Q: The target is a conserved protein from Alphaproteobacteria, with this sequence: MDGMTLNDFILQEPIWLRSWLFWLMFINTASILFAFTRQEAHWVLTAWLANLLFMPMLFAEFGYTRILGLSHIVFWTPLLVYLWRRRAGIELRSISGAYLWALFASNGLSLVIDYIDLARYLAGDGALT

The starting antibody Fv is: VH: QVQLVQSGAEVKKPGASVKVSCKAFGYSFILSHIHWVRQAPGQGLEWVGWINPNLGIANYAQKFQGRVTMTRDTSISTAYMELSRLRSDDTAVYYCAREMGFFITLDIWGQGTMVTVSS VL: DIQMTQSPSSVSASVGDRVTIACRASESVGGYLNWYQQRPGKAPQLLIYAASTLQSGVPSRFSGSGSGTDFTLTINSLQPEDFATYYCQQDATDPYTFGGGTKLEIK

In silico complex, binder last:
């Protein structure tokens, strides 16, 4: 029972949630295409790498629970504030600008859920079933 | 070793244009915005605008909109600021500065370029 | 645009004194405030960012505090090299406006 990986738990979730998680992984990893040509994408990649290190530590310590969203909260909250402060330079007409706005919307939507999950965890409803 | 080196002083007549250069050394030029800030003699700092050196996209303070153009040449790691239709109140030292870090900070400044506008 | 107001416009103090410089924003800038030091004839140098974080190489006698609209730069035990003009700048939103400056003169 304690031999299950994070991926093993995710594979038991509905197809729509697995698709969403794949999209989040994809859009954040895609930052590597822009990280060395655009400063905003550099910080997207940095936050994503930090998340990739922190999420497994949360899983190892707390298991498959709603606290896992804390990884996103810690790294994506300051990231989205940063992107919002720089929005004057993020134009939809450029490929990198469109990417950054798509990333902002995707990570922002995830953060809404992540904050709800943290609140539920702190209220004693931490299990992800 | 990280530095910004600006072009030399300029003396111009009213109505002319000036183009100031800012060459970057010791870091990847295309990864950081370059800001331009001016300072009239005996006065405070005034933000002029910034350029994204990779995309060539610039943003200007409203006061300078229509008179300032910021460009760059990435092959020589150099940013430019051109100010047109010069007036005597454009007399100032013009600085370029690198924006670095997660907090939008100007951590490296050029030595400044004095532009004097006199009839 | 966010107007940044510094006070006082100048201050005279002696070596060893504690000096406090104020900066006020016309609307909240959160913690997005920078302080710069400019010595006569030189370019400005970054001193403090994020309201209270010292830039690398800045002596610990400098400190920043505040959030929202009211910010303070404090120099403990003033040294001869500290006489300069100090500027605040907000970086919460474009345009990134500067305060009018505070000139620190040594008695």
């Amino acid at each position: 029972m304690d031999g299950m990986t994070l991926n093993d738990f995710i594979l038991q979730e509905p197809i729509w949630l697995r698709s969403w998680l794949f999209w989040l992984m994809f859009i954040n990893t895609a930052s590597i295409l822009f990280a060395f040509t655009r400063q905003e994408a550099h910080w997207v990649l940095t936050a994503w790498l930090a998340n990739l290190l922190f999420m497994p530590m949360l899983f190892a310590e707390f298991g498959y629970t709603r606290i896992l969203g804390l990884s996103h909260i810690v790294f994506w909250t300051p990231l989205l504030v940063y992107l919002w402060r720089r929005r004057a330079g993020i134009e939809l007409r450029s490929i990198s600008g469109a990417y950054l706005w798509a990333l902002f919307a995707s990570n922002g939507l995830s953060l809404v859920i992540d904050y709800i999950d943290l609140a539920r965890y702190l209220a004693g409803d931490g299990a992800l079933t | 070793q990280v530095q910004l080196v600006q072009s030399g002083a300029e003396v111009k007549k009213p109505g002319a244009s000036v183009k100031v250069s800012c060459k970057a050394f010791g870091y990847s030029f295309i990864l950081s915005h370059i800001h331009w800030v001016r300072q009239a003699p005996g006065q405070g700092l005034e933000w002029v605008g910034w350029i994204n050196p990779n995309l060539g996209i610039a943003n200007y303070a409203q006061k300078f909109q229509g008179r300032v153009t910021m460009t760059r040449d990435t092959s020589i790691s150099t940013a430019y600021m051109e100010l047109s239709r010069l007036r005597s109140d454009d007399t100032a030292v013009y600085y370029c500065a690198r924006e670095m870090g997660f907090f939008i900070t100007l951590d490296i400044w050029g030595q400044g370029t004095m532009v004097t506008v006199s009839s | 645009d966010i107007q940044m107001t510094q006070s006082p416009s100048s201050v005279s103090a002696s070596v060893g004194d504690r000096v406090t410089i104020a900066c006020r924003a016309s609307e909240s800038v959160g913690g997005y405030l920078n302080w710069y030091q400019q010595r006569p004839g030189k370019a400005p140098q970054l001193l403090i960012y994020a309201a209270s974080t010292l830039q690398s190489g800045v002596p610990s006698r400098f400190s920043g505090s505040g959030s929202g609209t009211d910010f303070t730069l404090t120099i403990n035990s003033l040294q001869p090299e500290d006489f300069a003009t100090y500027y605040c700048q907000q970086d919460a939103t474009d345009p990134y406006t500067f305060g009018g400056g505070t000139k620190l003169e040594i008695k």

A: Every structure and effect described here comes from computational prediction, not from measurement.

Q: The first step is H:I104→L, with each chain numbered sequentially, H: and L: marking the antibody's heavy and light chains, and target residues left unprefixed. This CDR-H3 isoleucine rests against R85 and R86. How does predicted affinity change?

A: Predicted affinity rises. Leucine keeps both contacts and also reaches Y82, probably because branching farther from the backbone fits this helical surface better. The variant becomes the template, the design on which the next step builds.

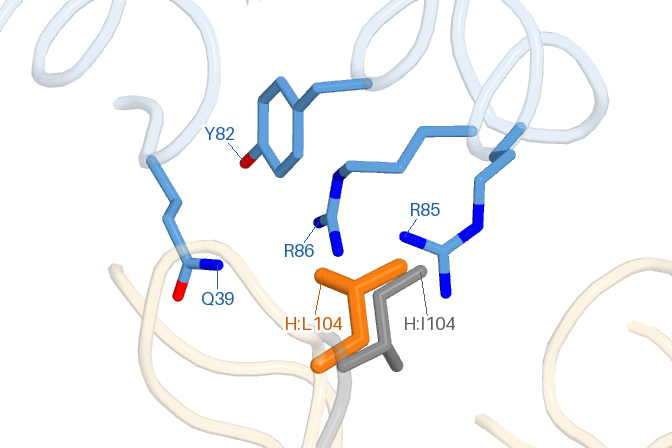
H:I104→L is shown with the old side chain in gray, the new one in orange, and target residues Q39, Y82, R85 and R86 in blue. In every panel, a dashed line is a polar contact in that particular model; the text counts only contacts that most of the models share.

Q: In CDR-H1, H:H33 touches R86 and hydrogen-bonds to it. True or false: H:H33→Y would outperform the template in binding.

A: True, it is predicted to, and it is carried forward. Tyrosine still lies against R86, but now contacts E40 and makes its hydrogen bond there. The longer side chain seems to let it span both residues.

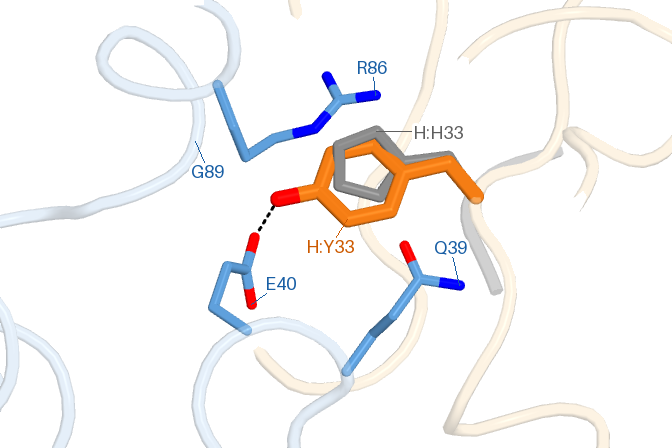
H:H33→Y is shown with Q39, E40, R86 and G89.

Q: H:I57 in CDR-H2 sits against E91. In which direction does binding move with H:I57→Y?

A: Predicted binding shows no real change. Tyrosine touches G89 instead, apparently an even trade, and the template keeps isoleucine.

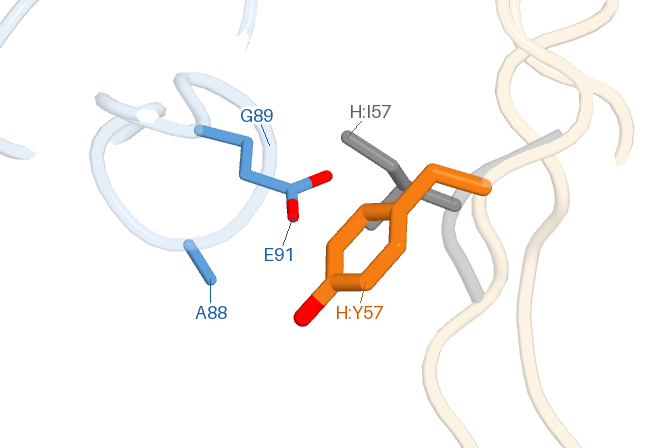
H:I57→Y appears beside A88, G89 and E91.

Q: The next step pairs H:L104→Y with L:Y96→E in CDR-L3. The leucine contacts Y82, R85 and R86, while L:Y96 only grazes the two arginines. Is it correct to say that this variant outperforms the template?

A: No, it is predicted to underperform, so both substitutions are dropped. H:Y104 keeps the leucine's neighbors and hydrogen-bonds to the Y82 backbone, and L:E96 forms a salt bridge with R86. Crowding, or the cost of stripping water from polar groups, may outweigh those bonds, but neither substitution can be blamed individually.

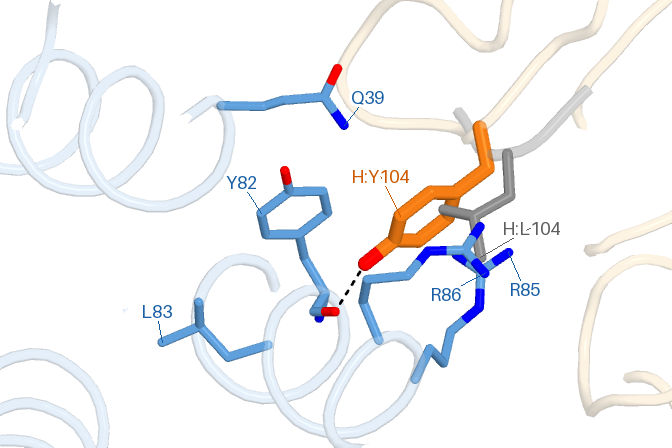
H:L104→Y is shown among Y82, L83, R85 and R86.

Q: H:L55 in CDR-H2 only brushes R38, S94 and S96, and L:Y32 in CDR-L1 leans on R85. Is H:L55→N with L:Y32→F a gain-of-affinity pair?

A: Yes, modelled affinity improves, and both enter the template. H:N55 settles against E91 and hydrogen-bonds to it and to the G89 backbone, while L:F32 stays on R85. Nearby, H:N52 gains a hydrogen bond to the G89 backbone, H:N54 meets R38, and H:Y33 shifts its packing from E40 to G89. This polar network plausibly explains the gain, though the two substitutions are not separated.

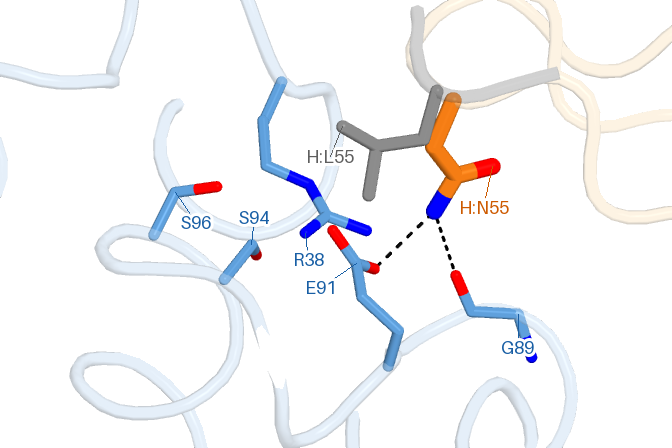
H:L55→N is shown with R38, G89, E91, S94 and S96.

Q: L:F32 rests on R85, which L:A92 in CDR-L3 scarcely reaches. Does the antibody bind better with L:F32→Y and L:A92→V?

A: No, predicted binding is about the same, and the template stands. Each new residue meets R85 much as the old one does. The restored hydroxyl seems to matter little, which points toward H:N55 as the source of the previous gain.

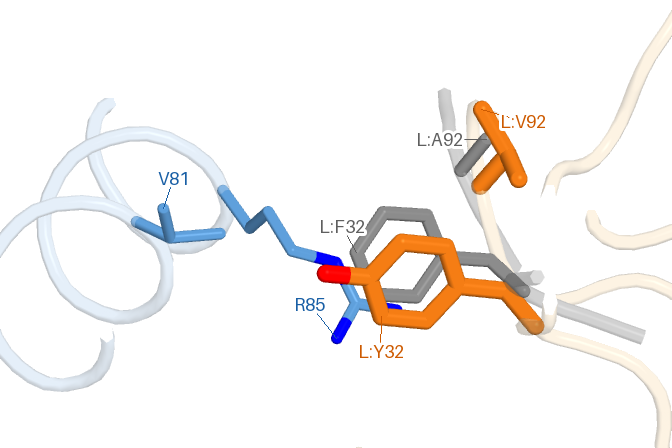
L:F32→Y and L:A92→V appear with V81 and R85.

Q: H:L31 in CDR-H1 lies along F36, T37 and R38, and H:F103 in CDR-H3 just skims R85. What happens to predicted affinity with H:L31→V and H:F103→N?

A: It holds steady, so neither is kept. Valine contacts F36, T37 and Q39, with a backbone-to-backbone hydrogen bond to Q39, while H:N103 finds no lasting partner. The pair seems to exchange contacts of similar worth.

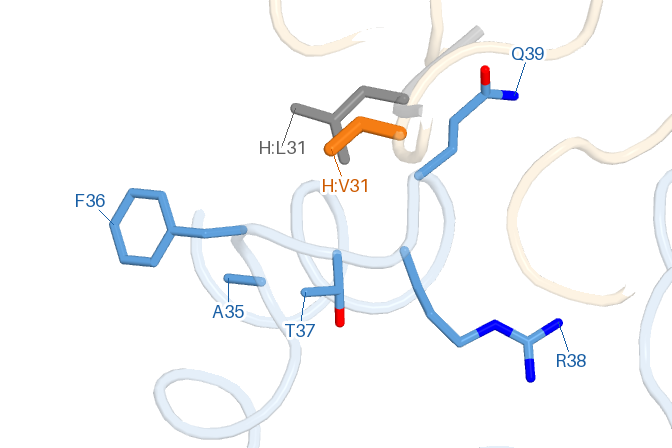
H:L31→V is shown along the target stretch from A35 to Q39.

Q: H:N52 in CDR-H2 hydrogen-bonds to the G89 backbone, and H:L104 sits against Y82, R85 and R86. True or false: H:N52→D with H:L104→F would beat the template.

A: False, it is expected to bind less well and is set aside. Phenylalanine keeps the same neighbors, but aspartate loses the G89 bond and puts a negative charge near E40. Repulsion is a likely cause, although the larger ring could contribute.

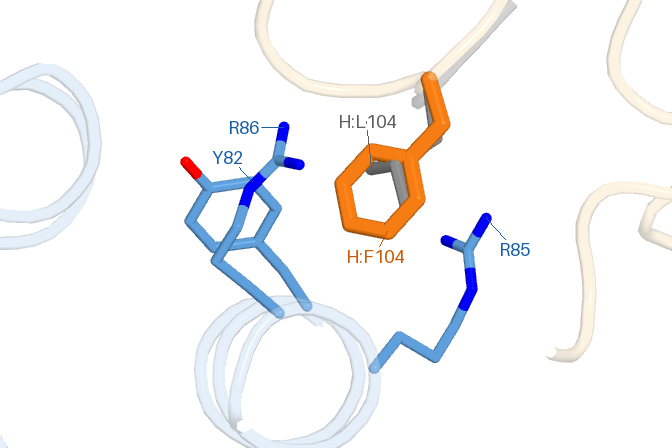
H:L104→F is shown against Y82, R85 and R86.

Q: Given its faint contact with R85, which way does binding move when H:F103 alone changes, as H:F103→S?

A: Neither way, by prediction, and the template is unchanged. Serine is just as marginal a neighbor of R85, suggesting that the aromatic ring adds little to the interface.

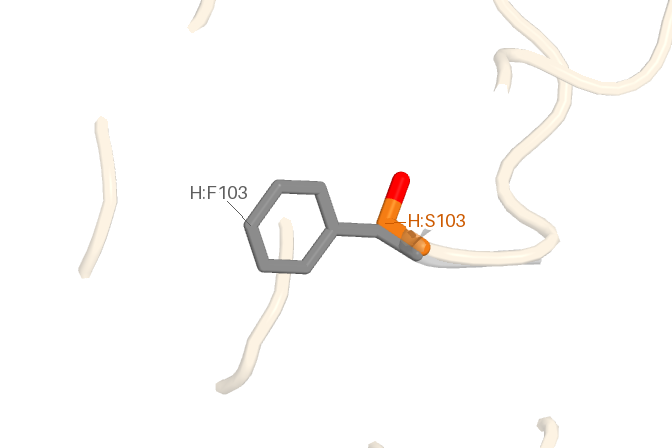
H:F103→S is shown with no target residue close enough to draw.

Q: Now H:L31→V comes with H:S32→H in CDR-H1. The leucine covers F36, T37 and R38, and the serine hardly reaches Q39. Is it correct that this pair outperforms the template?

A: Yes, it is predicted to bind better and becomes the template. Valine contacts T37 and Q39, histidine hydrogen-bonds to Q39, and H:Y33 regains its packing against E40. Histidine may bridge a gap too wide for serine. It is the likelier contributor, since valine brings no gain in its earlier pairing, but it is not tested alone.

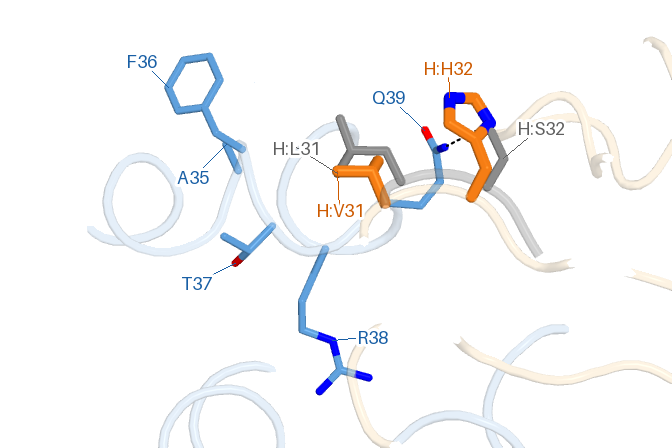
H:L31→V and H:S32→H appear with F36, T37, R38 and Q39.

Q: L:D91 in CDR-L3 holds R85 through a salt bridge and a hydrogen bond from its own backbone. Is L:D91→G a gain-of-affinity substitution?

A: No, it sharply reduces predicted affinity, so aspartate stays. Glycine preserves the backbone bond but cannot form the salt bridge. That charge pairing appears central, though glycine may also loosen the loop.

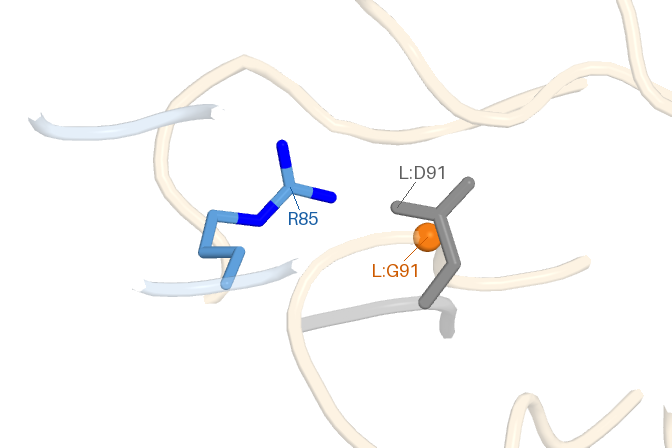
L:D91→G is shown beside R85.

Q: H:N55 bonds to G89 and E91, while H:F102 in CDR-H3 nestles among W43, P78 and Y82. Does the antibody bind better with H:N55→Y and H:F102→K?

A: No, predicted binding is far worse, and the pair is discarded. Tyrosine abandons G89 and E91 to touch R38 and S94 and hydrogen-bond to S96. Lysine retains only W43. Both the broken polar network and a charge on a hydrophobic patch probably hurt, in unknown proportions.

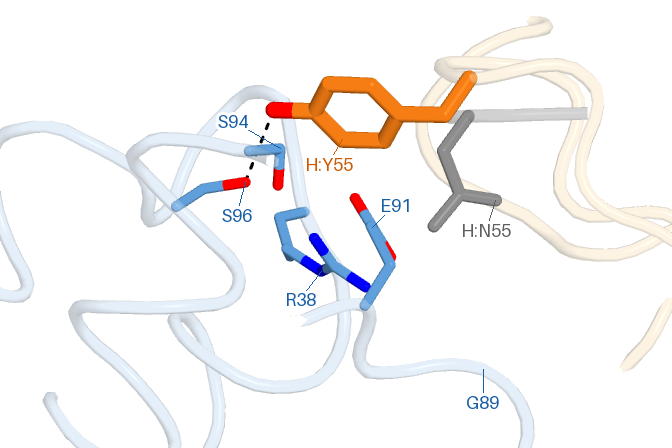
H:N55→Y appears with R38, G89, E91, S94 and S96.

Q: H:V31 touches T37 and Q39, whereas L:T93 in CDR-L3 has no consistent target contact. How does predicted affinity respond to H:V31→L with L:T93→V?

A: It stays level, and the template remains. Leucine spreads from F36 to Q39, with a backbone hydrogen bond to Q39, while L:V93 also lacks a stable contact. Either aliphatic residue seems acceptable at H:31, which strengthens the case for H:H32 in the earlier gain.

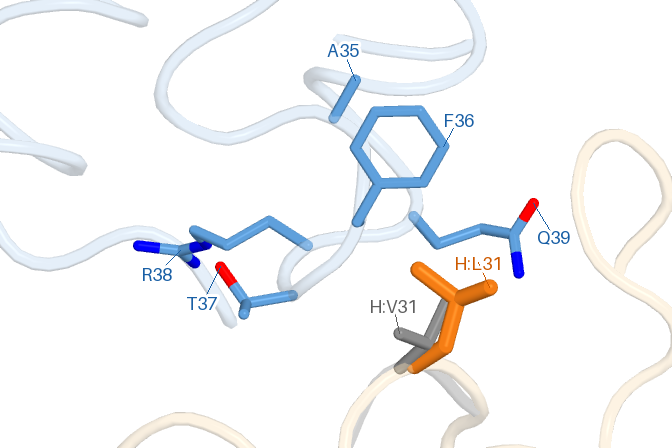
H:V31→L is shown next to F36, T37, R38 and Q39.

Q: In CDR-H3, H:G101 lightly brushes Q39, W43 and Y82, and H:L104 contacts Y82, R85 and R86. True or false: H:G101→W with H:L104→W would outperform the template.

A: False, it is predicted to bind much more weakly and is not kept. H:W101 touches the target's H42, and H:W104 holds Y82 and R85 but loses R86. Hydrogen bonds form elsewhere, to Q39 and R85, yet H:F102 slips off P78. The two bulky rings probably disturb how the loop sits.

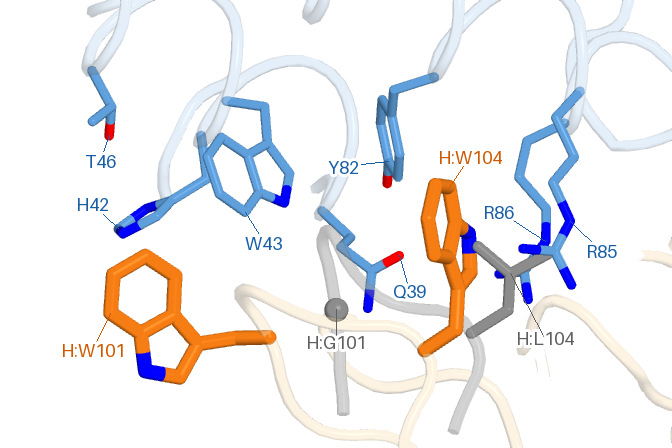
H:G101→W and H:L104→W appear with target residues Q39, H42, W43, Y82, R85 and R86.

Q: H:N55→F on its own replaces the asparagine bonded to G89 and E91. In which direction does binding go?

A: Steeply downward in the prediction, so asparagine stays. Phenylalanine lies against R38 and makes neither hydrogen bond, while H:Y33, H:W50 and H:N54 each lose some packing. Together with the leucine and tyrosine results, this suggests that the site needs a compact polar side chain.

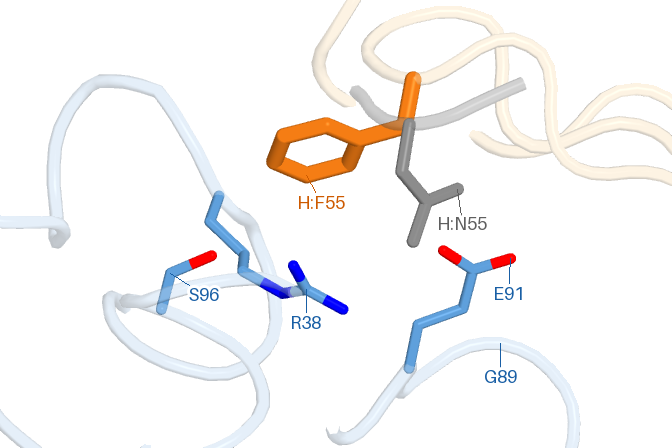
H:N55→F is shown with R38, G89, E91 and S96.

Q: H:Y33 hydrogen-bonds to E40 and lies against E40, R86 and G89. Is it correct to say that H:Y33→Q outperforms the template?

A: No, its computed binding is far poorer, and tyrosine is retained. Glutamine touches only R86, while H:W50 loses R86 and G89 and H:L104 loses Y82. Since histidine also trails tyrosine, the position seems to reward a broad ring with a hydroxyl that reaches E40.

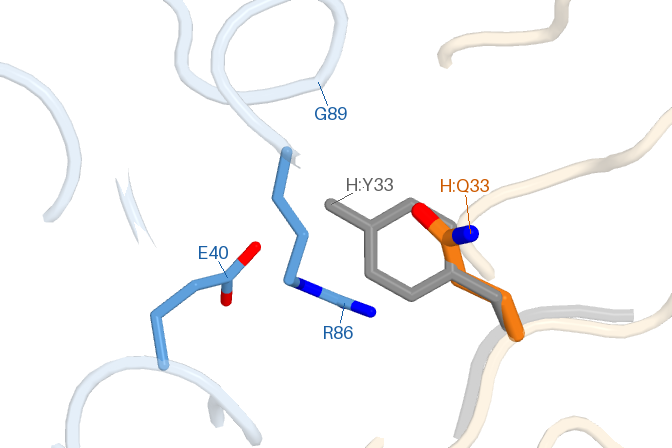
H:Y33→Q appears with E40, R86 and G89.

Q: Which design ranks highest overall?

A: The template carrying H:L31→V, H:S32→H, H:H33→Y, H:L55→N, H:I104→L and L:Y32→F. It is predicted to bind far better than the starting antibody, with a confidently modelled interface. Its sequence is: VH: QVQLVQSGAEVKKPGASVKVSCKAFGYSFIVHYIHWVRQAPGQGLEWVGWINPNNGIANYAQKFQGRVTMTRDTSISTAYMELSRLRSDDTAVYYCAREMGFFLTLDIWGQGTMVTVSS VL: DIQMTQSPSSVSASVGDRVTIACRASESVGGFLNWYQQRPGKAPQLLIYAASTLQSGVPSRFSGSGSGTDFTLTINSLQPEDFATYYCQQDATDPYTFGGGTKLEIK

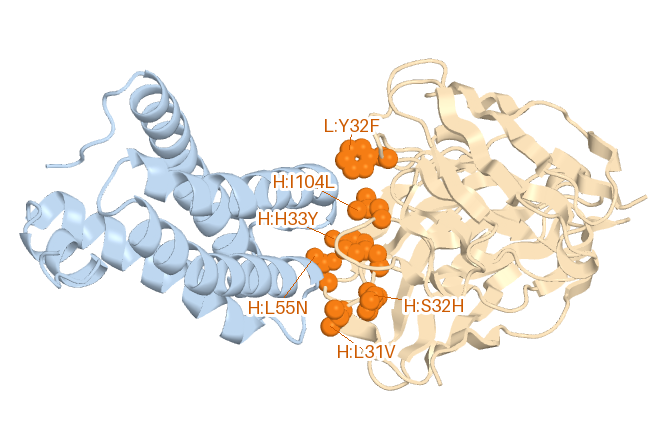
The whole complex is shown with the target in pale blue, the antibody in pale orange, and side chains that differ from the start as orange spheres.

Q: What does this target want from a binder?

A: The predictions favor acidic partners for its helical arginines: L:D91 for R85 and, judging from contacts alone, H:E99 for R86. They favor hydrophobic packing alongside, with H:F102 on W43, P78 and Y82, and leucine at H:104. Around E40, G89 and E91 they prefer well-placed hydrogen bonds, from tyrosine at H:33 and asparagine at H:55 and probably H:52. Histidine at H:32 seems to suit Q39.

Positions H:31, H:57, H:103, L:32, L:92 and L:93 appear to tolerate the alternatives tried. The predictions argue against removing the L:D91 charge, shrinking H:Y33 or putting an aromatic ring at H:55. On evidence from paired substitutions only, they also disfavor aromatics at H:104, tryptophan at H:101, lysine at H:102, and acids at H:52 or L:96. An added hydrogen bond or salt bridge appears to help only when the surrounding fit survives.